Nanobody CDR mutations against a Neptunomonas pterin-4-alpha-carbinolamine dehydratase, one at a time

The target is a putative pterin-4-alpha-carbinolamine dehydratase from Neptunomonas (the sequence may be one domain of it).

Target sequence: MSLEQKTCEACRADAPRVEGDALLHYLEQVSQWTLIDESTEAKISRVYTFADFATAWSFVDKVAALAEAEDHHPKLILEWGKVEVCWWTHKITGLHQNDFICAAKTDRIFAQSTDTES

Starting nanobody, numbered straight along the chain: QVKLQESGGGLVQPGESLTLSCAVSVRLDRRNLLGWYRQAPGKQREMVASILYSGRAYYLDSVKGRFTVSRDNTKNTVKLQMNSLKPEDTAIYYCNAFILEGGRNHFYWGQGTQVTVSS

Here is the predicted structure of the unmutated complex.
């Protein structure tokens, strides 16, 4: 089962972080996402580009809907023609399988938006 | 092209120490995940340690407390300090790097360096 076909699960505060070999394995599956290692936590991030603010806004709306459906929420930065999406799990101050599931689904949303019409 | 070159392997007695070093041919930054794998004859390759830019590290359970991974982001090197070596640590040790190029992440390997712990 590919990441985008999975559903996010509730994360306990004592859940182990995705680290080591598992981290590499997941990053290969979401290869356009950038690992961001900050002193207090690790995140994954991708910047998507669009023709204008309205199309970027429409994308944000779809990612927000995904976040509500999965009960897992990202940081979203909306600018003219750009959206940065950051996934991480606050409870464990790092990365959980859910972050990679949601990253893969975010990529799917973007791919569908570029396949429709200009 | 990204190149990784290991050094520091050799033959040692149980309880002794070795330091492995790996030179990476490109500038290291916050997006790179670096580490060490090992492979003993007839066994599958296993991750020994990995390290993030911040210094946050992961270790295989069997080497925790004995091995320390470190990285020098200005010299583009990653090191593995191996203390209290045991015969079961005998393997070829490979440096590895996860590096973003052309908008995609790529996984690179060194050629390996032999570590032998005599009985």
């Amino acid at each position: 089962m590919s990441l985008e076909q999975k559903t996010c699960e509730a994360c306990r505060a004592d859940a182990p972080r995705v680290e080591g070999d598992a981290l590499l394995h997941y990053l290969e599956q979401v290869s356009q996402w950038t690992l961001i290692d900050e002193s207090t936590e690790a995140k994954i991030s991708r910047v998507y580009t669009f023709a204008d603010f309205a199309t970027a806004w429409s994308f944000v709306d779809k990612v927000a809907a995904l976040a509500e459906a999965e009960d897992h929420h990202p940081k979203l930065i909306l600018e003219w023609g750009k959206v940065e999406v950051c996934w991480w799990t606050h409870k464990i101050t790092g990365l959980h399988q859910n972050d990679f599931i949601c990253a893969a689904k975010t990529d799917r949303i973007f791919a569908q938006s570029t396949d429709t019409e200009s | 092209q990204v190149k990784l070159q290991e050094s520091g392997g050799g033959l040692v007695q149980p309880g002794e120490s070795l330091t492995l070093s790996c030179a990476v041919s490109v500038r290291l930054d916050r997006r790179n995940l670096l580490g060490w794998y090992r492979q003993a004859p007839g066994k599958q390759r296993e991750m020994v340690a990995s390290i993030l830019y911040s210094g946050r590290a992961y270790y295989l359970d069997s080497v925790k407390g004995r091995f320390t991974v470190s990285r020098d982001n200005t010299k583009n090197t990653v090191k593995l300090q191996m203390n209290s070596l045991k015969p079961e640590d005998t393997a070829i040790y490979y440096c590895n790097a996860f590096i973003l190029e052309g908008g995609r992440n790529h996984f690179y390997w060194g050629q390996g360096t032999q570590v032998t712990v005599s009985s």

The structures and effects below are all computed, not measured: each mutation is judged by how a structure prediction model rates the interface with it and without it.

The first candidate carries p.Ser54Ile, in CDR2, and is a poorer predicted binder than the starting design. Ser54 sits against the target's Asp37, where both its backbone and its side chain hydrogen-bond to that residue. Isoleucine has no polar group on its side chain, so the side-chain bond cannot be kept. The model doesn't settle on a reliable placement for this candidate, though, so its new contacts can't be read, and the lost bond is only a possible reason. Ser54 stays.

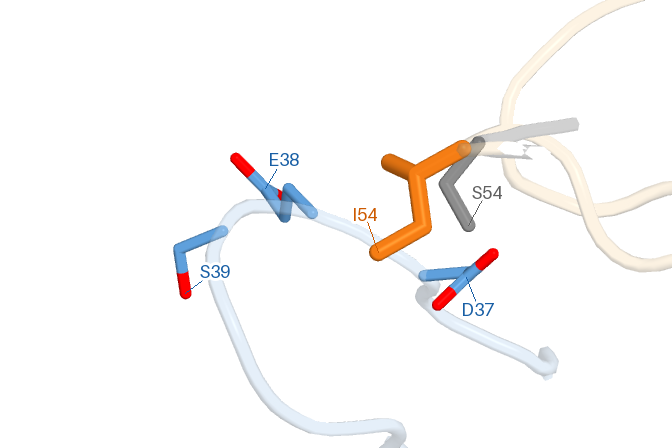
Close-up of p.Ser54Ile, with the old side chain in gray, the new one in orange and the target's Asp37, Glu38 and Ser39 in blue. These views use one predicted model apiece and draw its polar contacts as dashes; the text follows the consensus of the predictions, so the two can differ.

Next is p.Ser54Asp at the same CDR2 position, a far poorer predicted binder than the best design so far, which is still the starting one. The serine being replaced makes the same two kinds of hydrogen bond to the target's Asp37. Aspartate brings a negative charge to a spot facing a negatively charged residue, and that repulsion probably hurts. Here too the predicted placement is unreliable, so no new contacts can be quoted. The serine is kept.

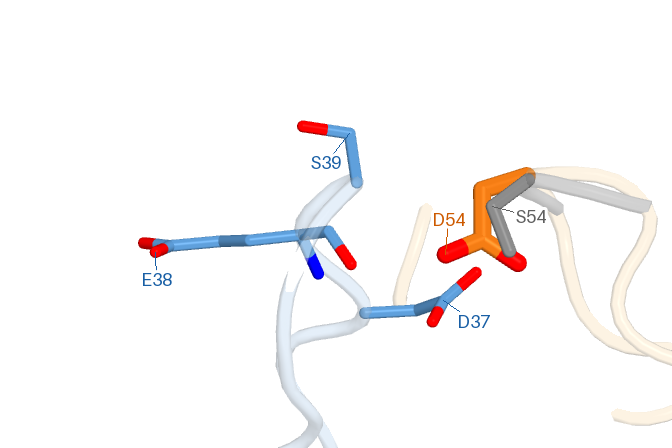
Close-up of p.Ser54Asp, laid onto the earlier design's pose, with the target's Asp37, Glu38 and Ser39.

The mutation p.Leu100Phe, in CDR3, gives a far better predicted binder. Leu100 has only a marginal contact with the target's Thr34. Phe100 packs against Gln32, Trp33 and Thr34 of the target, while the binder's Arg104 gives up its packing on Gln32. The likely reason is size: the larger aromatic side chain covers target surface that leucine leaves mostly untouched. Phe100 is carried forward, and this becomes the best design so far.

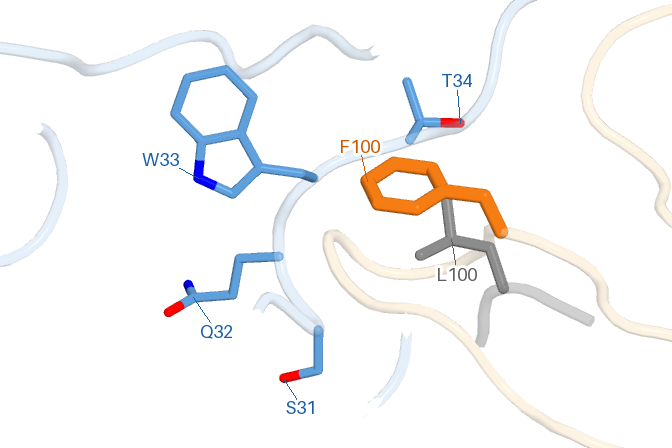
Close-up of p.Leu100Phe, with the target's Ser31, Gln32, Trp33 and Thr34.

With p.Phe100Arg at that same CDR3 position, the candidate is a poorer predicted binder than the best design so far. The arginine side chain does find polar partners: it hydrogen-bonds to the backbone of the target's Gln32 and to Thr34, and it still packs on Thr34. What disappears is the packing on Gln32 and Trp33 that phenylalanine provides. The new hydrogen bonds apparently don't make up for the lost aromatic packing. Phe100 remains.

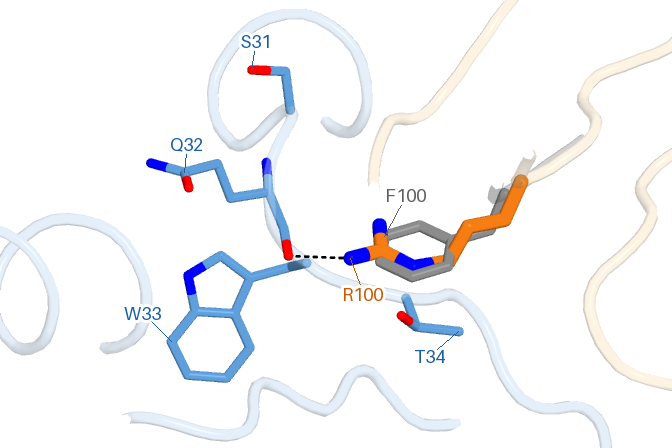
Close-up of p.Phe100Arg, with the target's Ser31, Gln32, Trp33 and Thr34.

A bigger aromatic is the obvious comparison, and p.Phe100Trp supplies it; this candidate is also a poorer predicted binder. Trp100 packs on the same three target residues as Phe100 does: Gln32, Trp33 and Thr34. The only listed loss is elsewhere, where the binder's Tyr53 in CDR2 no longer packs on the target's Asp37. Tryptophan's extra bulk may fit less comfortably, but the contacts alone don't show that. The best design so far keeps Phe100.

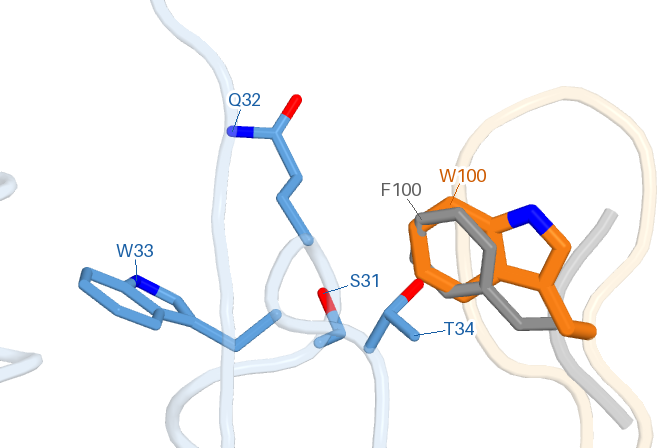
Close-up of p.Phe100Trp, with the target's Ser31, Gln32, Trp33 and Thr34.

Moving two residues back in CDR3, p.Phe98Ile yields a far better predicted binder. Phe98 packs on Leu24 and Leu27, two leucines on a target helix, and Ile98 packs on the same pair. The one listed gain is at a neighbor, as the binder's framework residue Tyr37 now also packs on the target's Asp21. A smaller aliphatic side chain may simply suit the leucines better, yet the contacts change too little to account for an effect this large. Ile98 joins Phe100 in the best design so far.

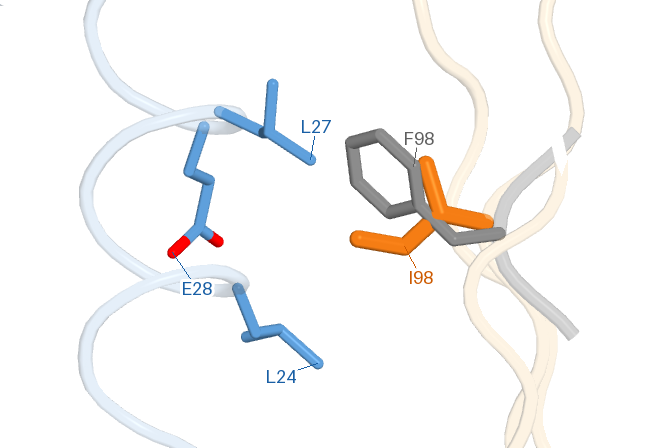
Close-up of p.Phe98Ile, with the target's Leu24, Leu27 and Glu28.

In CDR1, p.Arg30Val leaves the candidate about equal to the best design so far as a predicted binder. Arg30 makes a backbone-to-backbone hydrogen bond with the target's Asp37, and its side chain also hydrogen-bonds to the Asp37 backbone. Val30 keeps the first bond, loses the second and packs on Asp37 instead. Meanwhile the side chain of the binder's Arg56 picks up a hydrogen bond to the backbone of the target's Thr40. These gains may offset the loss. With no advantage shown, Arg30 is retained.

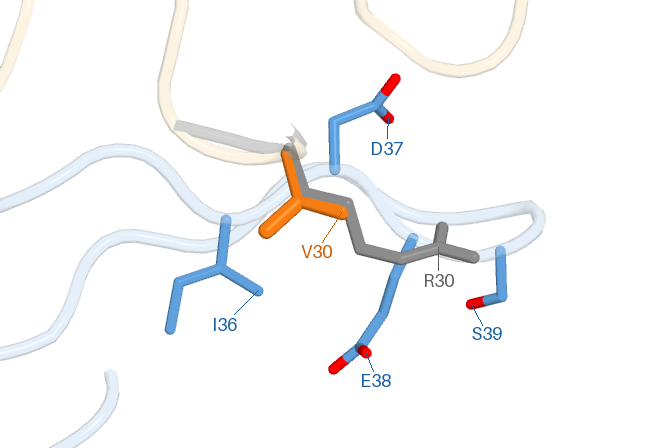
Close-up of p.Arg30Val, with the target's Ile36, Asp37, Glu38 and Ser39.

Now p.Phe100Trp returns, this time alongside Ile98, and it is again a poorer predicted binder than the best design so far. As before, tryptophan packs on the target's Gln32, Trp33 and Thr34, just as phenylalanine does. The losses are at other binder residues: the side chains of Arg30 and Asn105 drop their hydrogen bonds to the backbones of the target's Asp37 and Ser31, respectively. Tryptophan's larger size may disturb the fit around it. Phe100 stays in place.

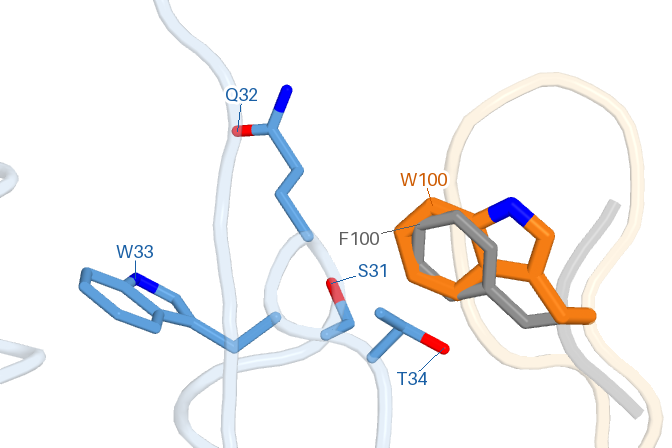
Close-up of p.Phe100Trp in the Ile98 background, with the target's Ser31, Gln32, Trp33 and Thr34.

The improved background also allows a second look at p.Ser54Ile, which is still a poorer predicted binder. This time the placement is readable. Ile54 keeps the backbone hydrogen bond to the target's Asp37, loses the side-chain one, and packs on Asp37, Glu38 and Ser39. The binder's Arg56 even gains a hydrogen bond to the Thr40 backbone and packing on Glu41. So there are more contacts, not fewer; the probable drawback is a purely greasy side chain set against a polar, acidic stretch of the target. Ser54 is kept.

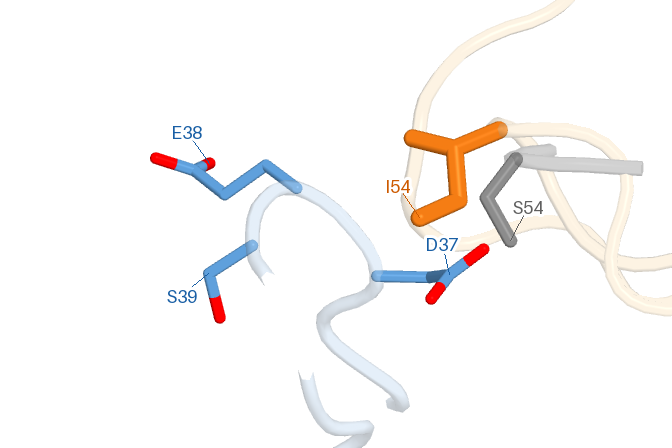
Close-up of p.Ser54Ile in the Ile98 and Phe100 background, with the target's Asp37, Glu38 and Ser39.

Retried in the same background, p.Ser54Asp makes a poorer predicted binder too. The backbone hydrogen bond to the target's Asp37 survives and Asp54 packs on that residue, but the two negative charges now lie close together. Arg56 of the binder gains packing on Thr40 and a side-chain hydrogen bond to its backbone. Repulsion between the two aspartates is the likeliest explanation, and the gains at Arg56 don't cancel it. The serine is still there in the best design so far.

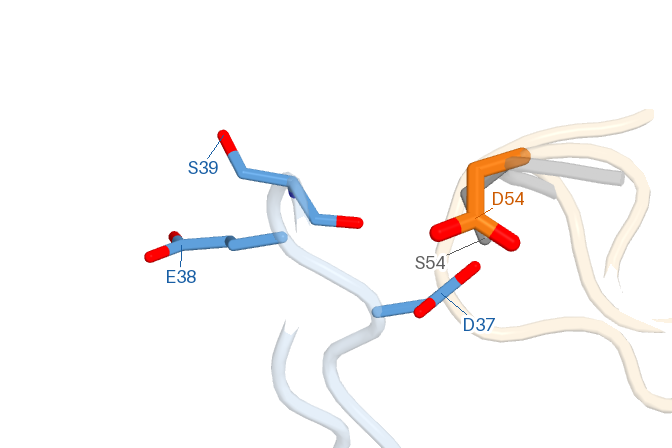
Close-up of p.Ser54Asp in the Ile98 and Phe100 background, with the target's Asp37, Glu38 and Ser39.

Back in CDR1, p.Arg31Ile turns out a far poorer predicted binder. Arg31 packs on the target's Thr34, whereas Ile31 has no lasting contact with the target. The changes spread along the loop: Arg30 loses both of its hydrogen bonds to the Asp37 backbone and Leu33 stops packing on the target's Leu23, while Asn32 gains a hydrogen bond to Thr34. Isoleucine is shorter than arginine, which may be why it fails to reach the target. Arg31 is left alone.

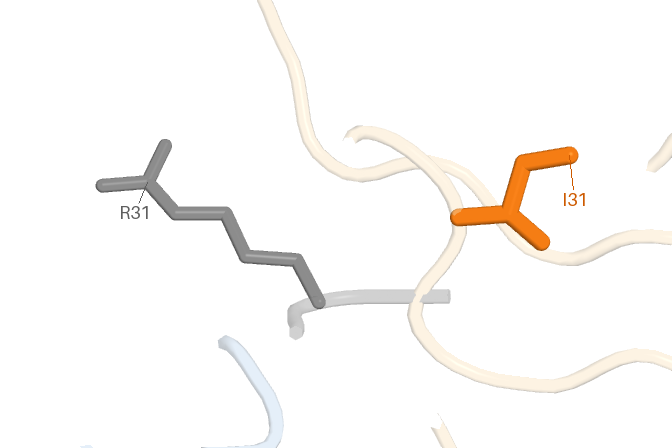
Close-up of p.Arg31Ile, with the old binder laid onto the new pose and no target residue close enough to be drawn.

Trimming the CDR3 aromatic with p.Phe100Ala produces a poorer predicted binder. Ala100 still packs on the target's Thr34 but no longer on Gln32 or Trp33. Elsewhere, the binder's Arg104 gains packing on Ser31, and Arg31 loses its packing on Thr34. The simplest reading is that alanine is too small to cover what phenylalanine covers. Phe100 holds its place.

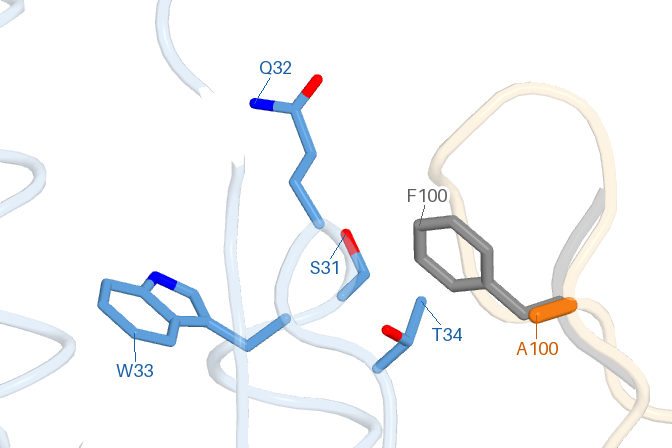
Close-up of p.Phe100Ala, with the target's Ser31, Gln32, Trp33 and Thr34.

The mutation p.Phe100Leu puts the original leucine back, now beside Ile98, and the candidate is a far poorer predicted binder. Like alanine, Leu100 packs only on the target's Thr34, so the contacts with Gln32 and Trp33 go. That fits the idea that an aromatic side chain is needed to cover this patch. Why leucine falls further than the smaller alanine is not explained by the contacts. Nothing changes in the best design so far.

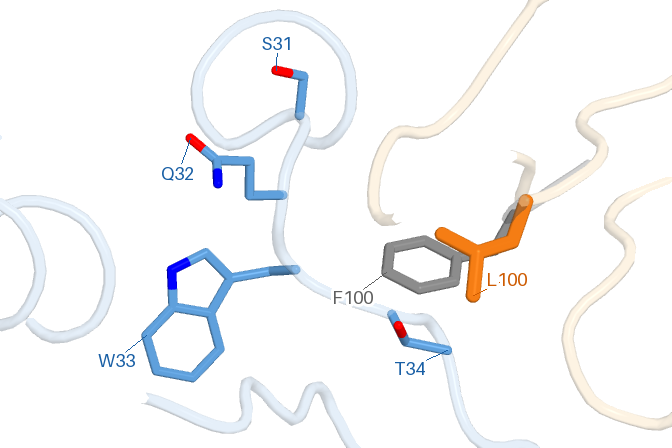
Close-up of p.Phe100Leu, with the target's Ser31, Gln32, Trp33 and Thr34.

In CDR2, p.Ser54Tyr is neither better nor worse to any clear degree as a predicted binder. Tyr54 keeps the backbone hydrogen bond to the target's Asp37, gives up the side-chain bond, and packs on Asp37, Glu38 and Ser39. Isoleucine packs on the same three residues, but tyrosine also carries a polar hydroxyl, which may make it easier to accommodate here. Around it, Arg30 trades its side-chain hydrogen bond to the Asp37 backbone for packing on Asp37, and Leu33 loses packing on Leu24. Ser54 is not replaced.

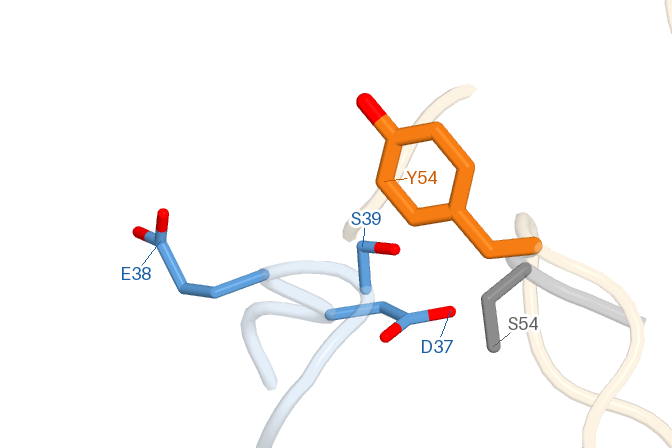
Close-up of p.Ser54Tyr, with the target's Asp37, Glu38 and Ser39.

Removing the side chain altogether with p.Ser54Gly also gives a predicted binder on a par with the best design so far. Gly54 retains the backbone hydrogen bond to the target's Asp37 and has no side chain to make the other one. The binder's Leu33 also loses its packing on Leu24. The serine side chain's hydrogen bond therefore seems to contribute little by itself. The design goes forward with Ser54 unchanged.

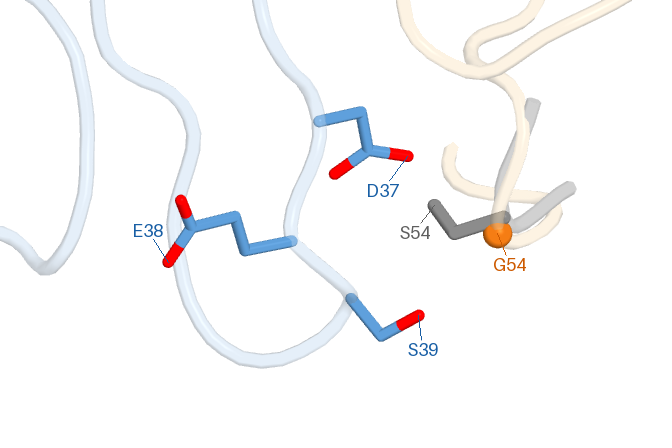
Close-up of p.Ser54Gly, with the target's Asp37, Glu38 and Ser39.

For p.Leu33Lys, in CDR1, the candidate is a far poorer predicted binder. Leu33 packs on the target's Leu23 and Leu24. Lys33 keeps Leu23, loses Leu24, and turns to Gly20, where it packs and its side chain hydrogen-bonds to the backbone. A charged side chain is probably a poor match for a greasy, leucine-lined patch, and one new hydrogen bond doesn't compensate. Leu33 stays.

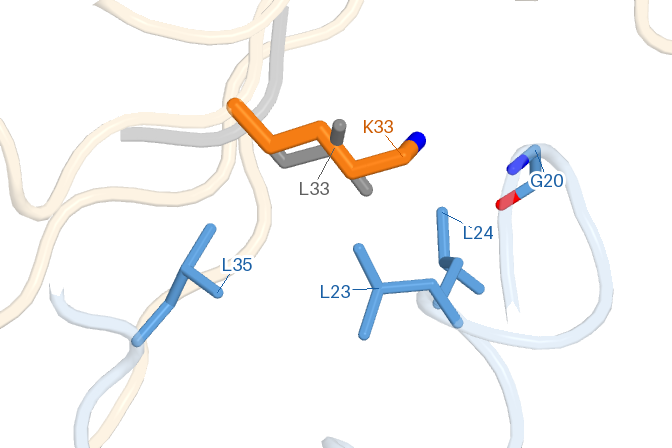
Close-up of p.Leu33Lys, with the target's Gly20, Leu23, Leu24 and Leu35.

Over in CDR3, p.Asn105Gly makes a far poorer predicted binder. The Asn105 side chain hydrogen-bonds to the backbones of three target residues, Leu27, Ser31 and Trp33, and its own backbone bonds with that of Ser31. Glycine keeps only the backbone-to-backbone bond. Small gains appear at the binder's Arg30, Arg56 and Arg104, but they don't rescue the candidate. Losing the side chain's hydrogen bonds is the likely cause. Asn105 is retained.

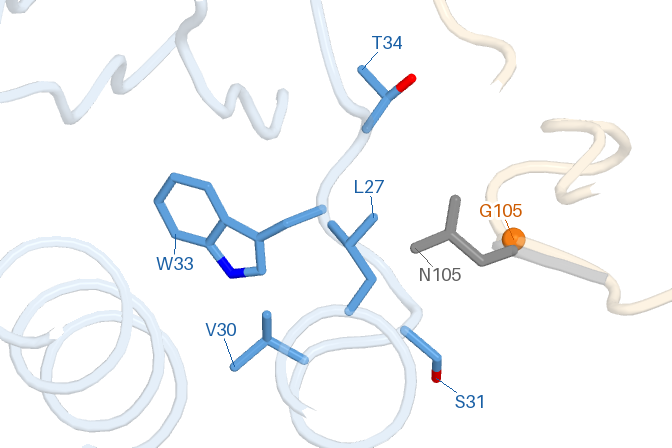
Close-up of p.Asn105Gly, with the target's Leu27, Val30, Ser31, Trp33 and Thr34.

Near the end of CDR3, p.Phe107Leu gives a better predicted binder. Phe107 packs on the target's Leu24, Leu27 and Glu28; Leu107 packs on Leu24 alone. The binder's Leu33 gains packing on Leu27 while Ile98 loses it. Contact for contact this looks like a loss, so the list doesn't explain the improvement; a smaller aliphatic side chain may let its neighbors settle better. Leu107 is carried forward with Ile98 and Phe100 as the best design so far.

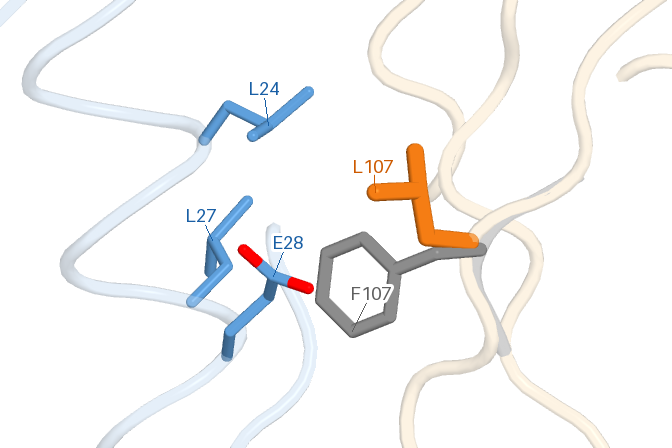
Close-up of p.Phe107Leu, with the target's Leu24, Leu27 and Glu28.

Tested on that design, p.Leu33Thr is a poorer predicted binder. Leu33 now packs on three target leucines, 23, 24 and 27. Thr33 manages only marginal contact with Leu23, Leu27 and Leu35. Ile98 regains packing on Leu27, but the binder's Arg31 loses Leu35 and Tyr53 loses Asp37. Threonine is smaller and more polar than leucine, which plausibly leaves this greasy patch poorly filled. Leu33 is kept.

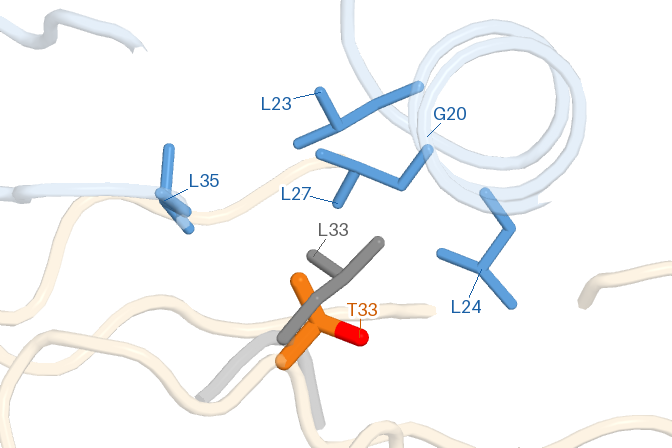
Close-up of p.Leu33Thr, with the target's Gly20, Leu23, Leu24, Leu27 and Leu35.

The best design overall is therefore the starting nanobody with p.Leu100Phe/p.Phe98Ile/p.Phe107Leu, a far better predicted binder than the start: QVKLQESGGGLVQPGESLTLSCAVSVRLDRRNLLGWYRQAPGKQREMVASILYSGRAYYLDSVKGRFTVSRDNTKNTVKLQMNSLKPEDTAIYYCNAIIFEGGRNHLYWGQGTQVTVSS

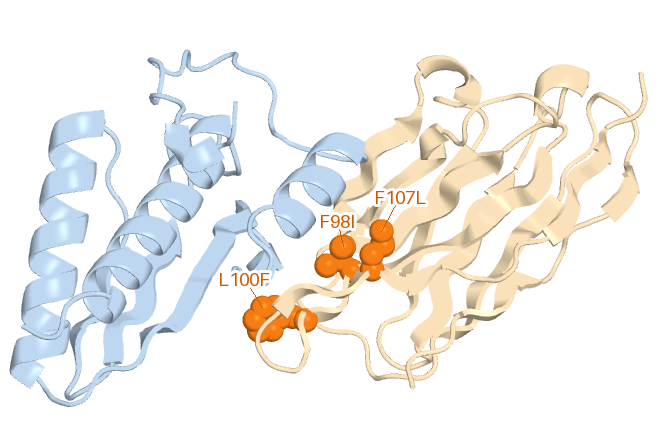
The whole final complex, with the target in pale blue, the binder in pale orange and the side chains that differ from the start as orange spheres.

So what does this target want from a binder, going by the predictions? Its leucine patch (Leu23, Leu24 and Leu27) favors mid-sized aliphatic side chains. Leucine is preferred at position 33 over lysine or threonine, isoleucine over phenylalanine at 98, and leucine over phenylalanine at 107. The last two rest on one comparison each, and the contacts don't fully explain them.

The stretch from Gln32 to Thr34 favors phenylalanine at position 100. Leucine and alanine cover less of it, arginine swaps packing for hydrogen bonds without benefit, and tryptophan does worse in two backgrounds despite touching the same residues. Bigger is not automatically better.

At position 105, keep a side chain that can hydrogen-bond to the target's exposed backbone, as asparagine does; glycine is strongly disfavored. Arg31 also looks worth keeping, although isoleucine is the only alternative tried.

Around Asp37 and Glu38, avoid adding negative charge or a purely greasy side chain at position 54. Serine, glycine and tyrosine are predicted to be about equal there, so that position has some freedom, as does position 30, where arginine and valine come out level. Arg56 forms a salt bridge with Asp37 in the final model, which suits an acidic site, but no mutation tests it directly.